Binder substitutions against a DUF3822 domain-containing protein

The target is a DUF3822 domain-containing protein.

Target sequence: MNSKNSILLVDPEFDPNTAANCNLLIKITTDSFSYAIIDKSNNQLKAVYDQQEYQNVSKALSEKLRTDSYLSLPFKEIKASVHTENSIAIPNDLFNEQNLNDYAKFFTEEQSNNLYTQPFANFGFTSIFTLNKFIEETLNVSLSNCRLFDHAAPVLALSKDNEKLSLILDFTVGSFNVIYTDGGKLIFQNYFQIENAEEFNYYLLFIINQLNIDTSKTDIYLSGIINDGDSQYKCIEKYFKTINFIPTTGNEVDNKILDDMPAHYYSSLLALDQCG

Starting minibinder: MKEIDKKIIELFKEFYEKNGISFEKPEKRLEFFFENYSAQDVKFFINLLFLEAYELYQEKQKK

Backbone model:
């Protein structure tokens, strides 16, 4: 697959021999693949790669992992957030680990038989998911010791410390992740593929109506591939008066390689470093 | 109603019952929506029903 929508930003002083001090952060969605390299010894962002609008991410992932010389470096930690069709979030008060196989019956897509669980104790729920078989095999072969995270994990990390009702939308070109929280507790999460602004508007209204969201009392926060003036942004303006962008969560992380990029583009990718 | 929709409804009936909460109100709402939904809509409702189970569970615990 060839895509014209790729970006690679590398600190010209990045020395690959320092990879053992660096974390590799990977995000895989239905239409995108991105990674970041953060040097943990000095909290410097060394690289960001971002490819949007994939037609077949599973195939492209395998090829990219074989050919990208940065991805083969011996990193300190490798963290990957992966969207899958089989993912559910169960409130912890209703969760029983002995019932995992019963919960897996809610899955509607054929995937690998391996069940992954990820507790989000601060948010009050546990995620249960499977992976696409090709993606799982590719990660196992090419990224040994990769720590897997649910697709919502990096976006949940952006909602950390919110004291009031908030709605977070994290975008790729063809998708968005939605997180709705109150006082740090998860109310709702979901992932949507979108082909155009009309479809986005449909799902935005669907979310507002089904969750009974009072848009006058709910702060909305945007991250990912969306800008003021985009068609999706204009849809949001119809319902919310105050729209906030979430800049990179650089708690003293030096992000200078991103100076020419919108500040909110890679906030969730970099927030993946806080997961775990 | 599609076979998968009936399966999902029965799974939620069992989940709600195991947690001592009624699925009657959510079931009536779902029967209305399932006839014209996409796969993406179904996933939204699955996530919504786990939220509704939690809300009903919390209401029961306050009594």
């Amino acid at each position: 697959m060839n895509s014209k929508n790729s970006i690679l930003l590398v600190d010209p002083e990045f020395d690959p021999n320092t990879a053992a001090n660096c974390n590799l952060l990977i995000k895989i969605t239905t239409d995108s693949f991105s990674y970041a390299i953060i040097d943990k010894s000095n909290n410097q962002l060394k690289a960001v790669y971002d490819q949007q609008e994939y037609q077949n991410v599973s195939k492209a992932l395998s090829e990219k992992l074989r050919t990208d010389s940065y991805l083969s470096l011996p990193f300190k930690e490798i963290k990957a957030s992966v969207h899958t069709e089989n993912s559910i979030a169960i409130p912890n008060d209703l969760f029983n680990e002995q019932n995992l196989n019963d919960y897996a019956k809610f899955f509607t897509e054929e995937q690998s038989n391996n069940l992954y669980t990820q507790p989000f104790a601060n948010f009050g729920f546990t995620s249960i998911f499977t992976l696409n078989k090709f993606i799982e095999e590719t990660l196992n072969v090419s990224l040994s010791n990769c720590r897997l995270f649910d697709h919502a994990a990096p976006v949940l990390a952006l909602s950390k410390d919110n004291e009031k009702l908030s709605l977070i939308l994290d975008f790729t070109v063809g998708s968005f992740n939605v997180i709705y929280t109150d006082g740090g507790k998860l109310i709702f999460q979901n992932y949507f593929q979108i082909e155009n602004a009309e479809e986005f508007n449909y799902y935005l209204l669907f979310i507002i109506n089904q969750l009974n969201i009072d848009t006058s009392k709910t702060d909305i926060y945007l991250s990912g591939i969306i800008n003021d003036g985009d068609s999706q942004y204009k849809c949001i303006e119809k319902y919310f008066k105050t729209i906030n962008f979430i800049p990179t969560t650089g708690n003293e992380v030096d992000n200078k390689i991103l100076d020419d990029m919108p500040a909110h583009y890679y906030s969730s990718l970099l927030a993946l470093d806080q997961c775990g | 109603m599609k076979e998968i929709d009936k399966k999902i409804i029965e799974l939620f009936k069992e989940f709600y019952e195991k947690n001592g909460i009624s699925f009657e109100k959510p079931e009536k709402r779902l029967e209305f929506f399932f006839e014209n939904y996409s796969a993406q809509d179904v996933k939204f409702f699955i996530n919504l029903l786990f939220l509704e189970a939690y809300e009903l569970y919390q209401e029961k615990q306050k009594k």

Every structure and every effect on binding here is a computed prediction, not a measurement.

Q: With the starting binder as the running best, are methionines in place of its Phe15 and Tyr57 likely to strengthen binding?

A: No, they probably weaken it greatly. Phe15 rests against target Ile90, Leu94 and Tyr103, whereas Met15 only grazes Leu94, and the salt bridge from binder Lys18 to target Asp102 disappears. Met57 still meets target Asp93 and Leu94, so position 15 seems the likelier cause.

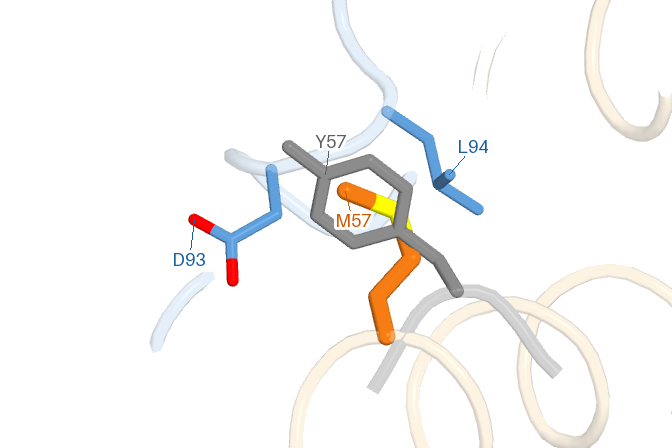
Methionine in place of binder Tyr57 beside target Asp93 and Leu94, with the old side chain gray, the new one orange and target residues blue. Each close-up shows one of several predicted models, with close polar atoms joined by dashes; the discussion ignores those that don't recur across predictions.

Q: With phenylalanine in place of Tyr57, is the binder expected to hold the target less well than the running best?

A: No, comparable binding is predicted. Either ring lies against target Asp93 and Leu94, suggesting that the hydroxyl adds little. Tyr57 stays.

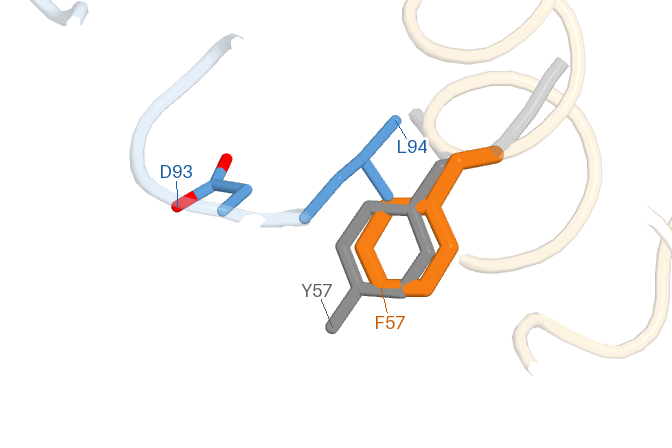
Phenylalanine in place of binder Tyr57, with target Asp93 and Leu94.

Q: Better, worse or tie: tryptophan in place of Phe12, with leucine in place of Phe50?

A: Worse, by prediction. Trp12 still meets target Phe106, while Leu50 loses that ring and keeps target Ile88 and Ile90. Binder Gln40 also loses its hydrogen bond to the backbone of target Gln193. Lost aromatic contact may matter, but either substitution could be responsible.

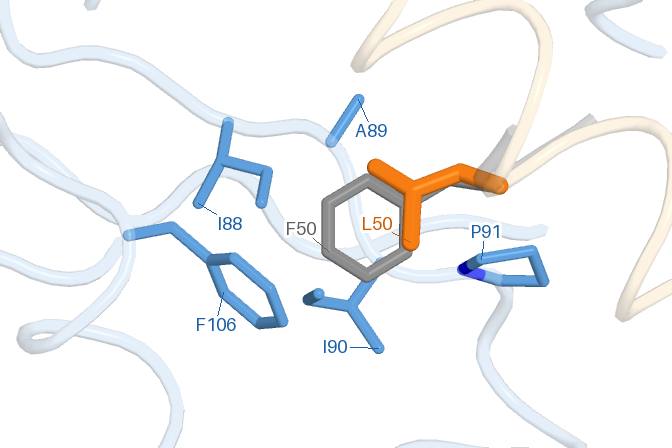
Leucine in place of binder Phe50, with target Ile88, Ile90 and Phe106.

Q: In what direction, if any, does lysine in place of Leu48 move binding?

A: Predicted binding stays put. Leu48 only skims target Phe188, Gln210 and Leu211. Lysine settles against Phe188 and Leu211, but its charge beside these oily groups may offset the closer fit. Leu48 stays.

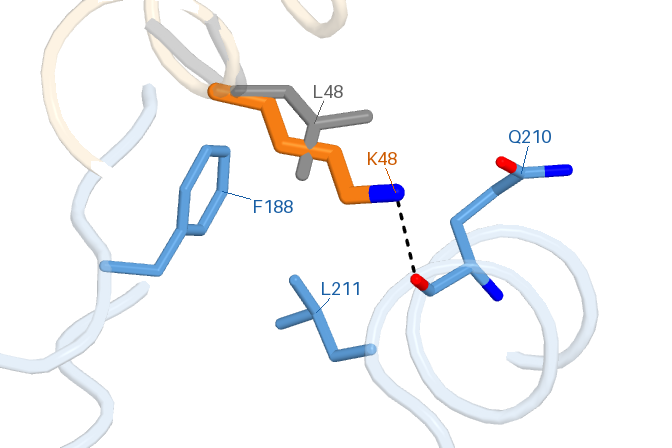
Lysine in place of binder Leu48, with target Phe188, Gln210 and Leu211.

Q: Does the binder attach better with aspartate in place of Leu11 and tyrosine in place of Lys43?

A: No, it is predicted to attach far less well. Tyr43 gives up the salt bridge to target Glu85 and finds no lasting partner. Asp11 remains against target Lys105 and Phe106, placing a charge beside a hydrophobic ring. The binder also shifts, and its Gln40 loses hydrogen bonds to target Gln193 and Tyr203. Both substitutions may contribute.

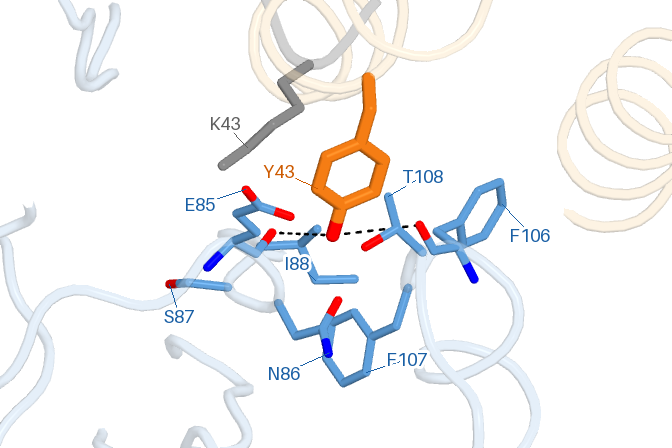
Tyrosine in place of binder Lys43, with target residues including Glu85, Ile88 and Phe106.

Q: Is glutamate in place of Arg29 likely to strengthen binding?

A: No, it is probably neutral. Arg29 hardly reaches target Gln210, and glutamate makes no consistent contact, so the charge reversal seems too peripheral to matter. Arg29 stays.

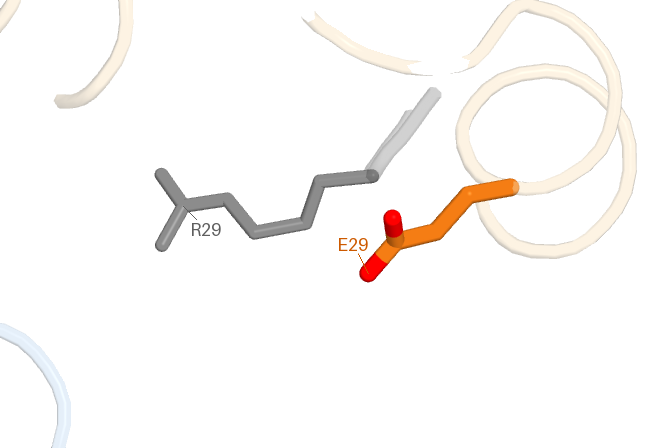
Glutamate in place of binder Arg29, with the old binder laid onto the new pose and no target residue near enough to draw.

Q: With serine in place of Phe12 and histidine in place of Leu48, is the binder expected to hold the target less well?

A: Yes, it is predicted to hold it far less well. Beforehand, Phe12 leans on target Phe106, and Leu48 brushes target Phe188, Gln210 and Leu211. The variant cannot be placed reliably on the target, so its contacts are unknown, and blaming the loss of hydrophobic side chains is only a guess.

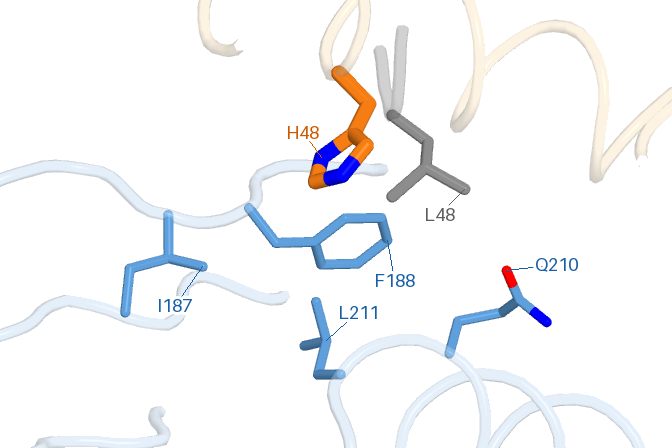
Histidine in place of binder Leu48, with target Ile187, Phe188, Gln210 and Leu211.

Q: Better, worse or tie: phenylalanine in place of Asn19?

A: Better, by prediction. Both side chains touch target Leu94, but a broad nonpolar ring plausibly suits leucine better than a polar amide does. Binder Ile8 also comes against target Phe106. This design becomes the running best, carrying Phe19 forward.

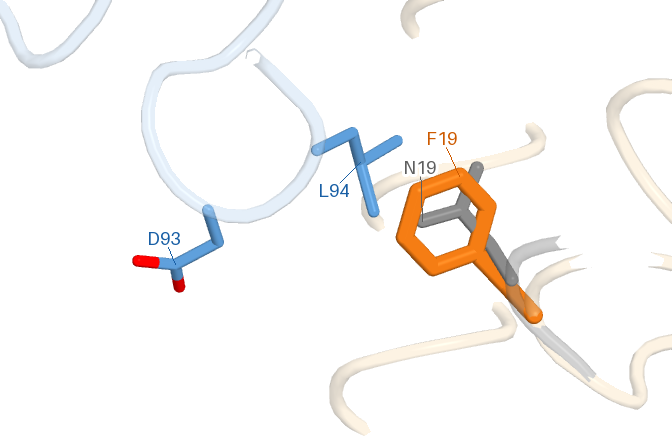
Phenylalanine in place of binder Asn19, with target Asp93 and Leu94.

Q: Which way, if any, does valine in place of Ala53 move binding?

A: Downward, as modelled. Both residues only graze target Leu94, and binder Asp41 and Phe44 even gain contacts, so the contacts do not explain the decline. Ala53 stays.

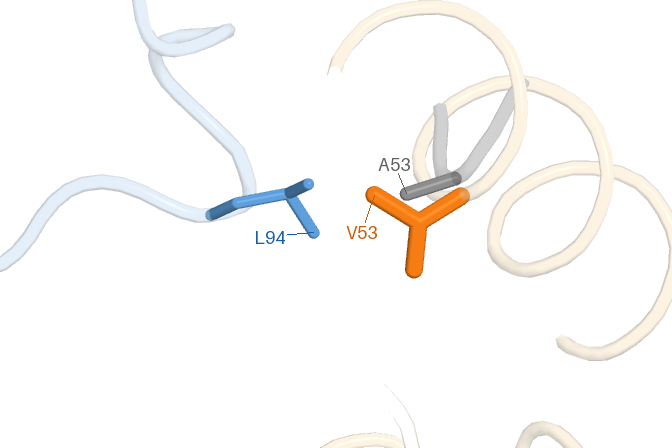
Valine in place of binder Ala53, with target Leu94.

Q: Does the binder attach better with asparagine in place of Ile8 and valine in place of Phe19?

A: No, it is expected to attach less well. Polar Asn8 keeps little of isoleucine's contact with target Phe106, and Val19 meets target Leu94 with a smaller side chain. Less hydrophobic cover at either site could account for the result.

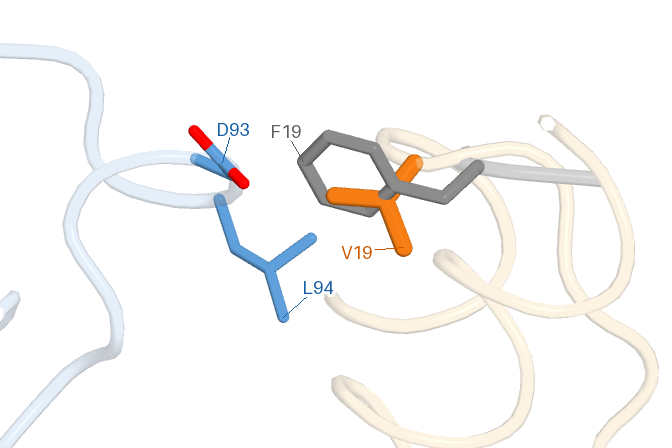
Valine in place of binder Phe19, with target Asp93 and Leu94.

Q: Are lysine in place of Ile4 and glutamate in place of Asp41 likely to strengthen binding?

A: Yes, likely. Position 4 only brushes target Thr108, before and after. Asp41 hydrogen-bonds to target Tyr203, whereas the longer Glu41 bonds to target Tyr202 and lies along the rings of Tyr202, Tyr203 and Phe206. That added reach is a plausible cause, though this trial does not isolate it. Both substitutions join the running best.

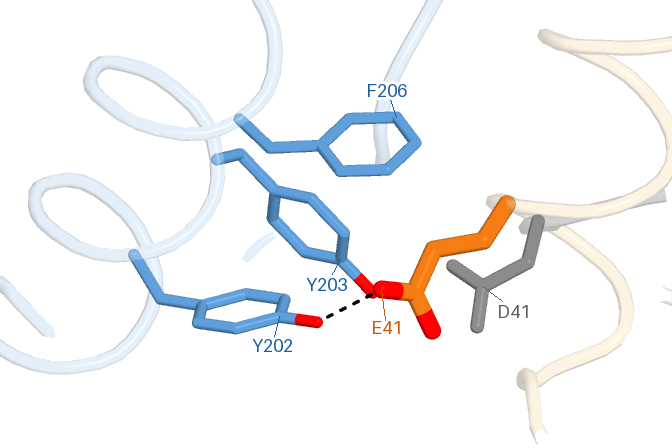
Glutamate in place of binder Asp41, with target Tyr202, Tyr203 and Phe206.

Q: With histidine in place of Tyr54, is the binder expected to hold the target less well?

A: No, similar binding is predicted. Histidine loses touch with target Leu94 but stays against target Pro91 and Asp93 and still hydrogen-bonds to Asp93. A smaller polar ring apparently does much the same job. Tyr54 stays.

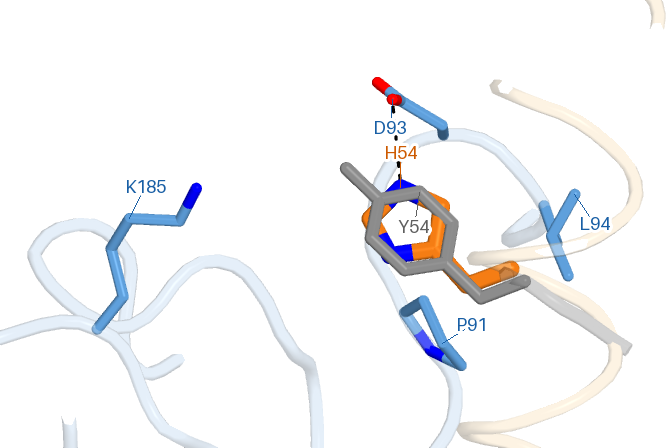
Histidine in place of binder Tyr54, with target Pro91, Asp93, Leu94 and Lys185.

Q: Better, worse or tie: leucine in place of Phe33, with asparagine in place of Gln40?

A: The prediction is worse. Phe33 meets target Phe206, a contact that leucine does not sustain. Gln40 rests on target Phe192 and Gln193 and hydrogen-bonds to the Gln193 backbone and to target Tyr203, while the shorter Asn40 merely skims Tyr203. Both replacements appear to lack reach, and their effects cannot be separated.

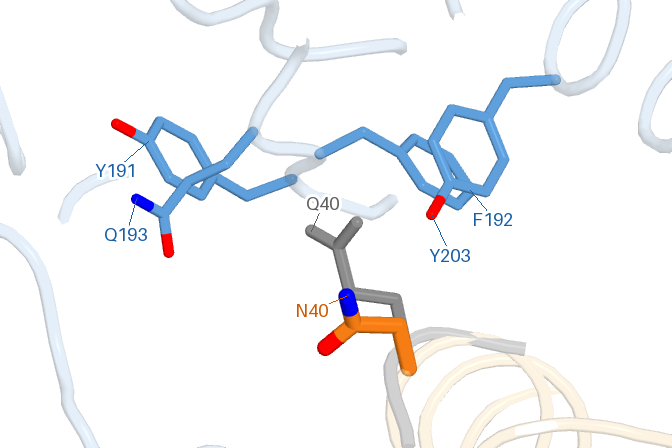
Asparagine in place of binder Gln40, with target Tyr191, Phe192, Gln193 and Tyr203.

Q: In what direction, if any, do valine in place of Phe19 and leucine in place of Phe50 move binding?

A: Sharply downward, as computed. Val19 still touches target Leu94, but Leu50 leaves target Ile88, Ile90 and Phe106 and only grazes Ala89. Binder Lys43 also loses its salt bridges to target Glu85 and Glu109. Removing both rings probably leaves this hydrophobic surface poorly covered.

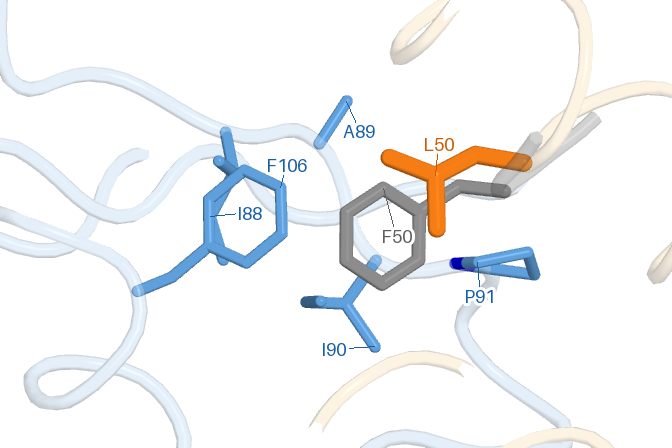
Leucine in place of binder Phe50, with target Ile88, Ala89, Ile90 and Phe106.

Q: Does the binder attach better with isoleucine in place of Phe15 and glycine in place of Phe19?

A: No, it is predicted to attach far less well. Both phenylalanines touch target Leu94, and neither replacement does. Ile15 keeps target Tyr103 and picks up Phe106, while Gly19 has no side chain to offer. Uncovering Leu94 is a likely cost, and glycine may also loosen the binder's first helix.

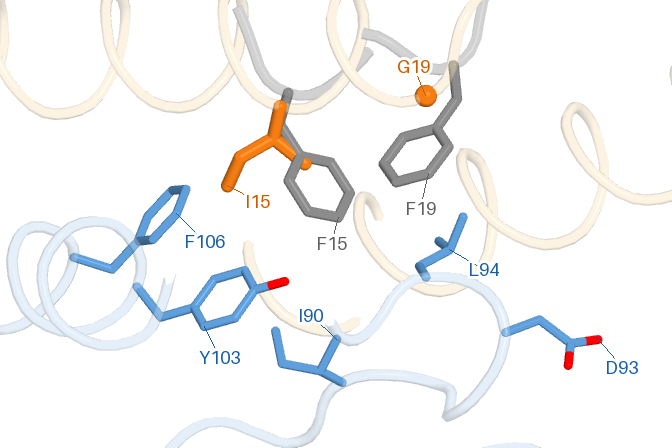
Isoleucine and glycine in place of binder Phe15 and Phe19, with target Ile90, Leu94, Tyr103 and Phe106.

Q: Are methionine in place of Phe50 and serine in place of Tyr57 likely to strengthen binding?

A: No, they probably weaken it greatly. Met50 keeps target Ile90 and Phe106 but trades Ile88 for Pro91, and Ser57 loses tyrosine's contact with target Leu94. Binder Lys43 again loses its salt bridges. A flexible chain and a small polar one seem poor stand-ins for these rings, though the share of each is unknown.

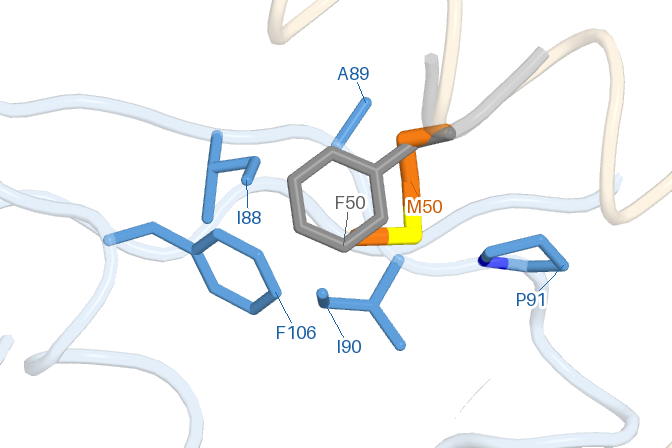
Methionine in place of binder Phe50, with target Ile88, Ile90, Pro91 and Phe106.

The best design overall, predicted to bind better than the start, has lysine in place of Ile4, phenylalanine in place of Asn19 and glutamate in place of Asp41.

Final sequence: MKEKDKKIIELFKEFYEKFGISFEKPEKRLEFFFENYSAQEVKFFINLLFLEAYELYQEKQKK

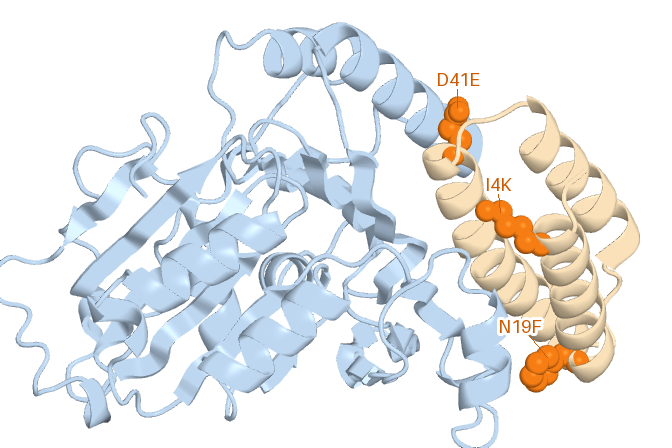
The final complex, with the target pale blue, the binder pale orange and its substituted side chains as orange spheres.

The predictions favor aromatic cover for the target's hydrophobic surface: binder Phe15 and Phe19 around target Leu94, and binder Phe50 against target Ile88, Ile90 and Phe106, with binder Leu11 and Phe12 also meeting that last ring. Of these, only Phe19 is tested alone. Binder position 54 accepts tyrosine or histidine as a partner for target Asp93, and position 57 accepts tyrosine or phenylalanine.

Around target Tyr202, Tyr203 and Phe206, they favor reach, supplied by binder Gln40, Glu41 and Phe33. They also favor keeping binder Lys43 as a positive partner for target Glu85 and Glu109. Binder Phe44 sits among target Phe188, Phe192 and Phe206, and binder Asn47 hydrogen-bonds to target Asn190; both look central, but neither is varied.

The predictions disfavor valine at binder position 53. On the less direct evidence of paired substitutions, they also disfavor removing the rings at 15, 19 or 50, shortening Gln40, replacing Lys43 with tyrosine, or putting small polar side chains at 8, 11 or 12.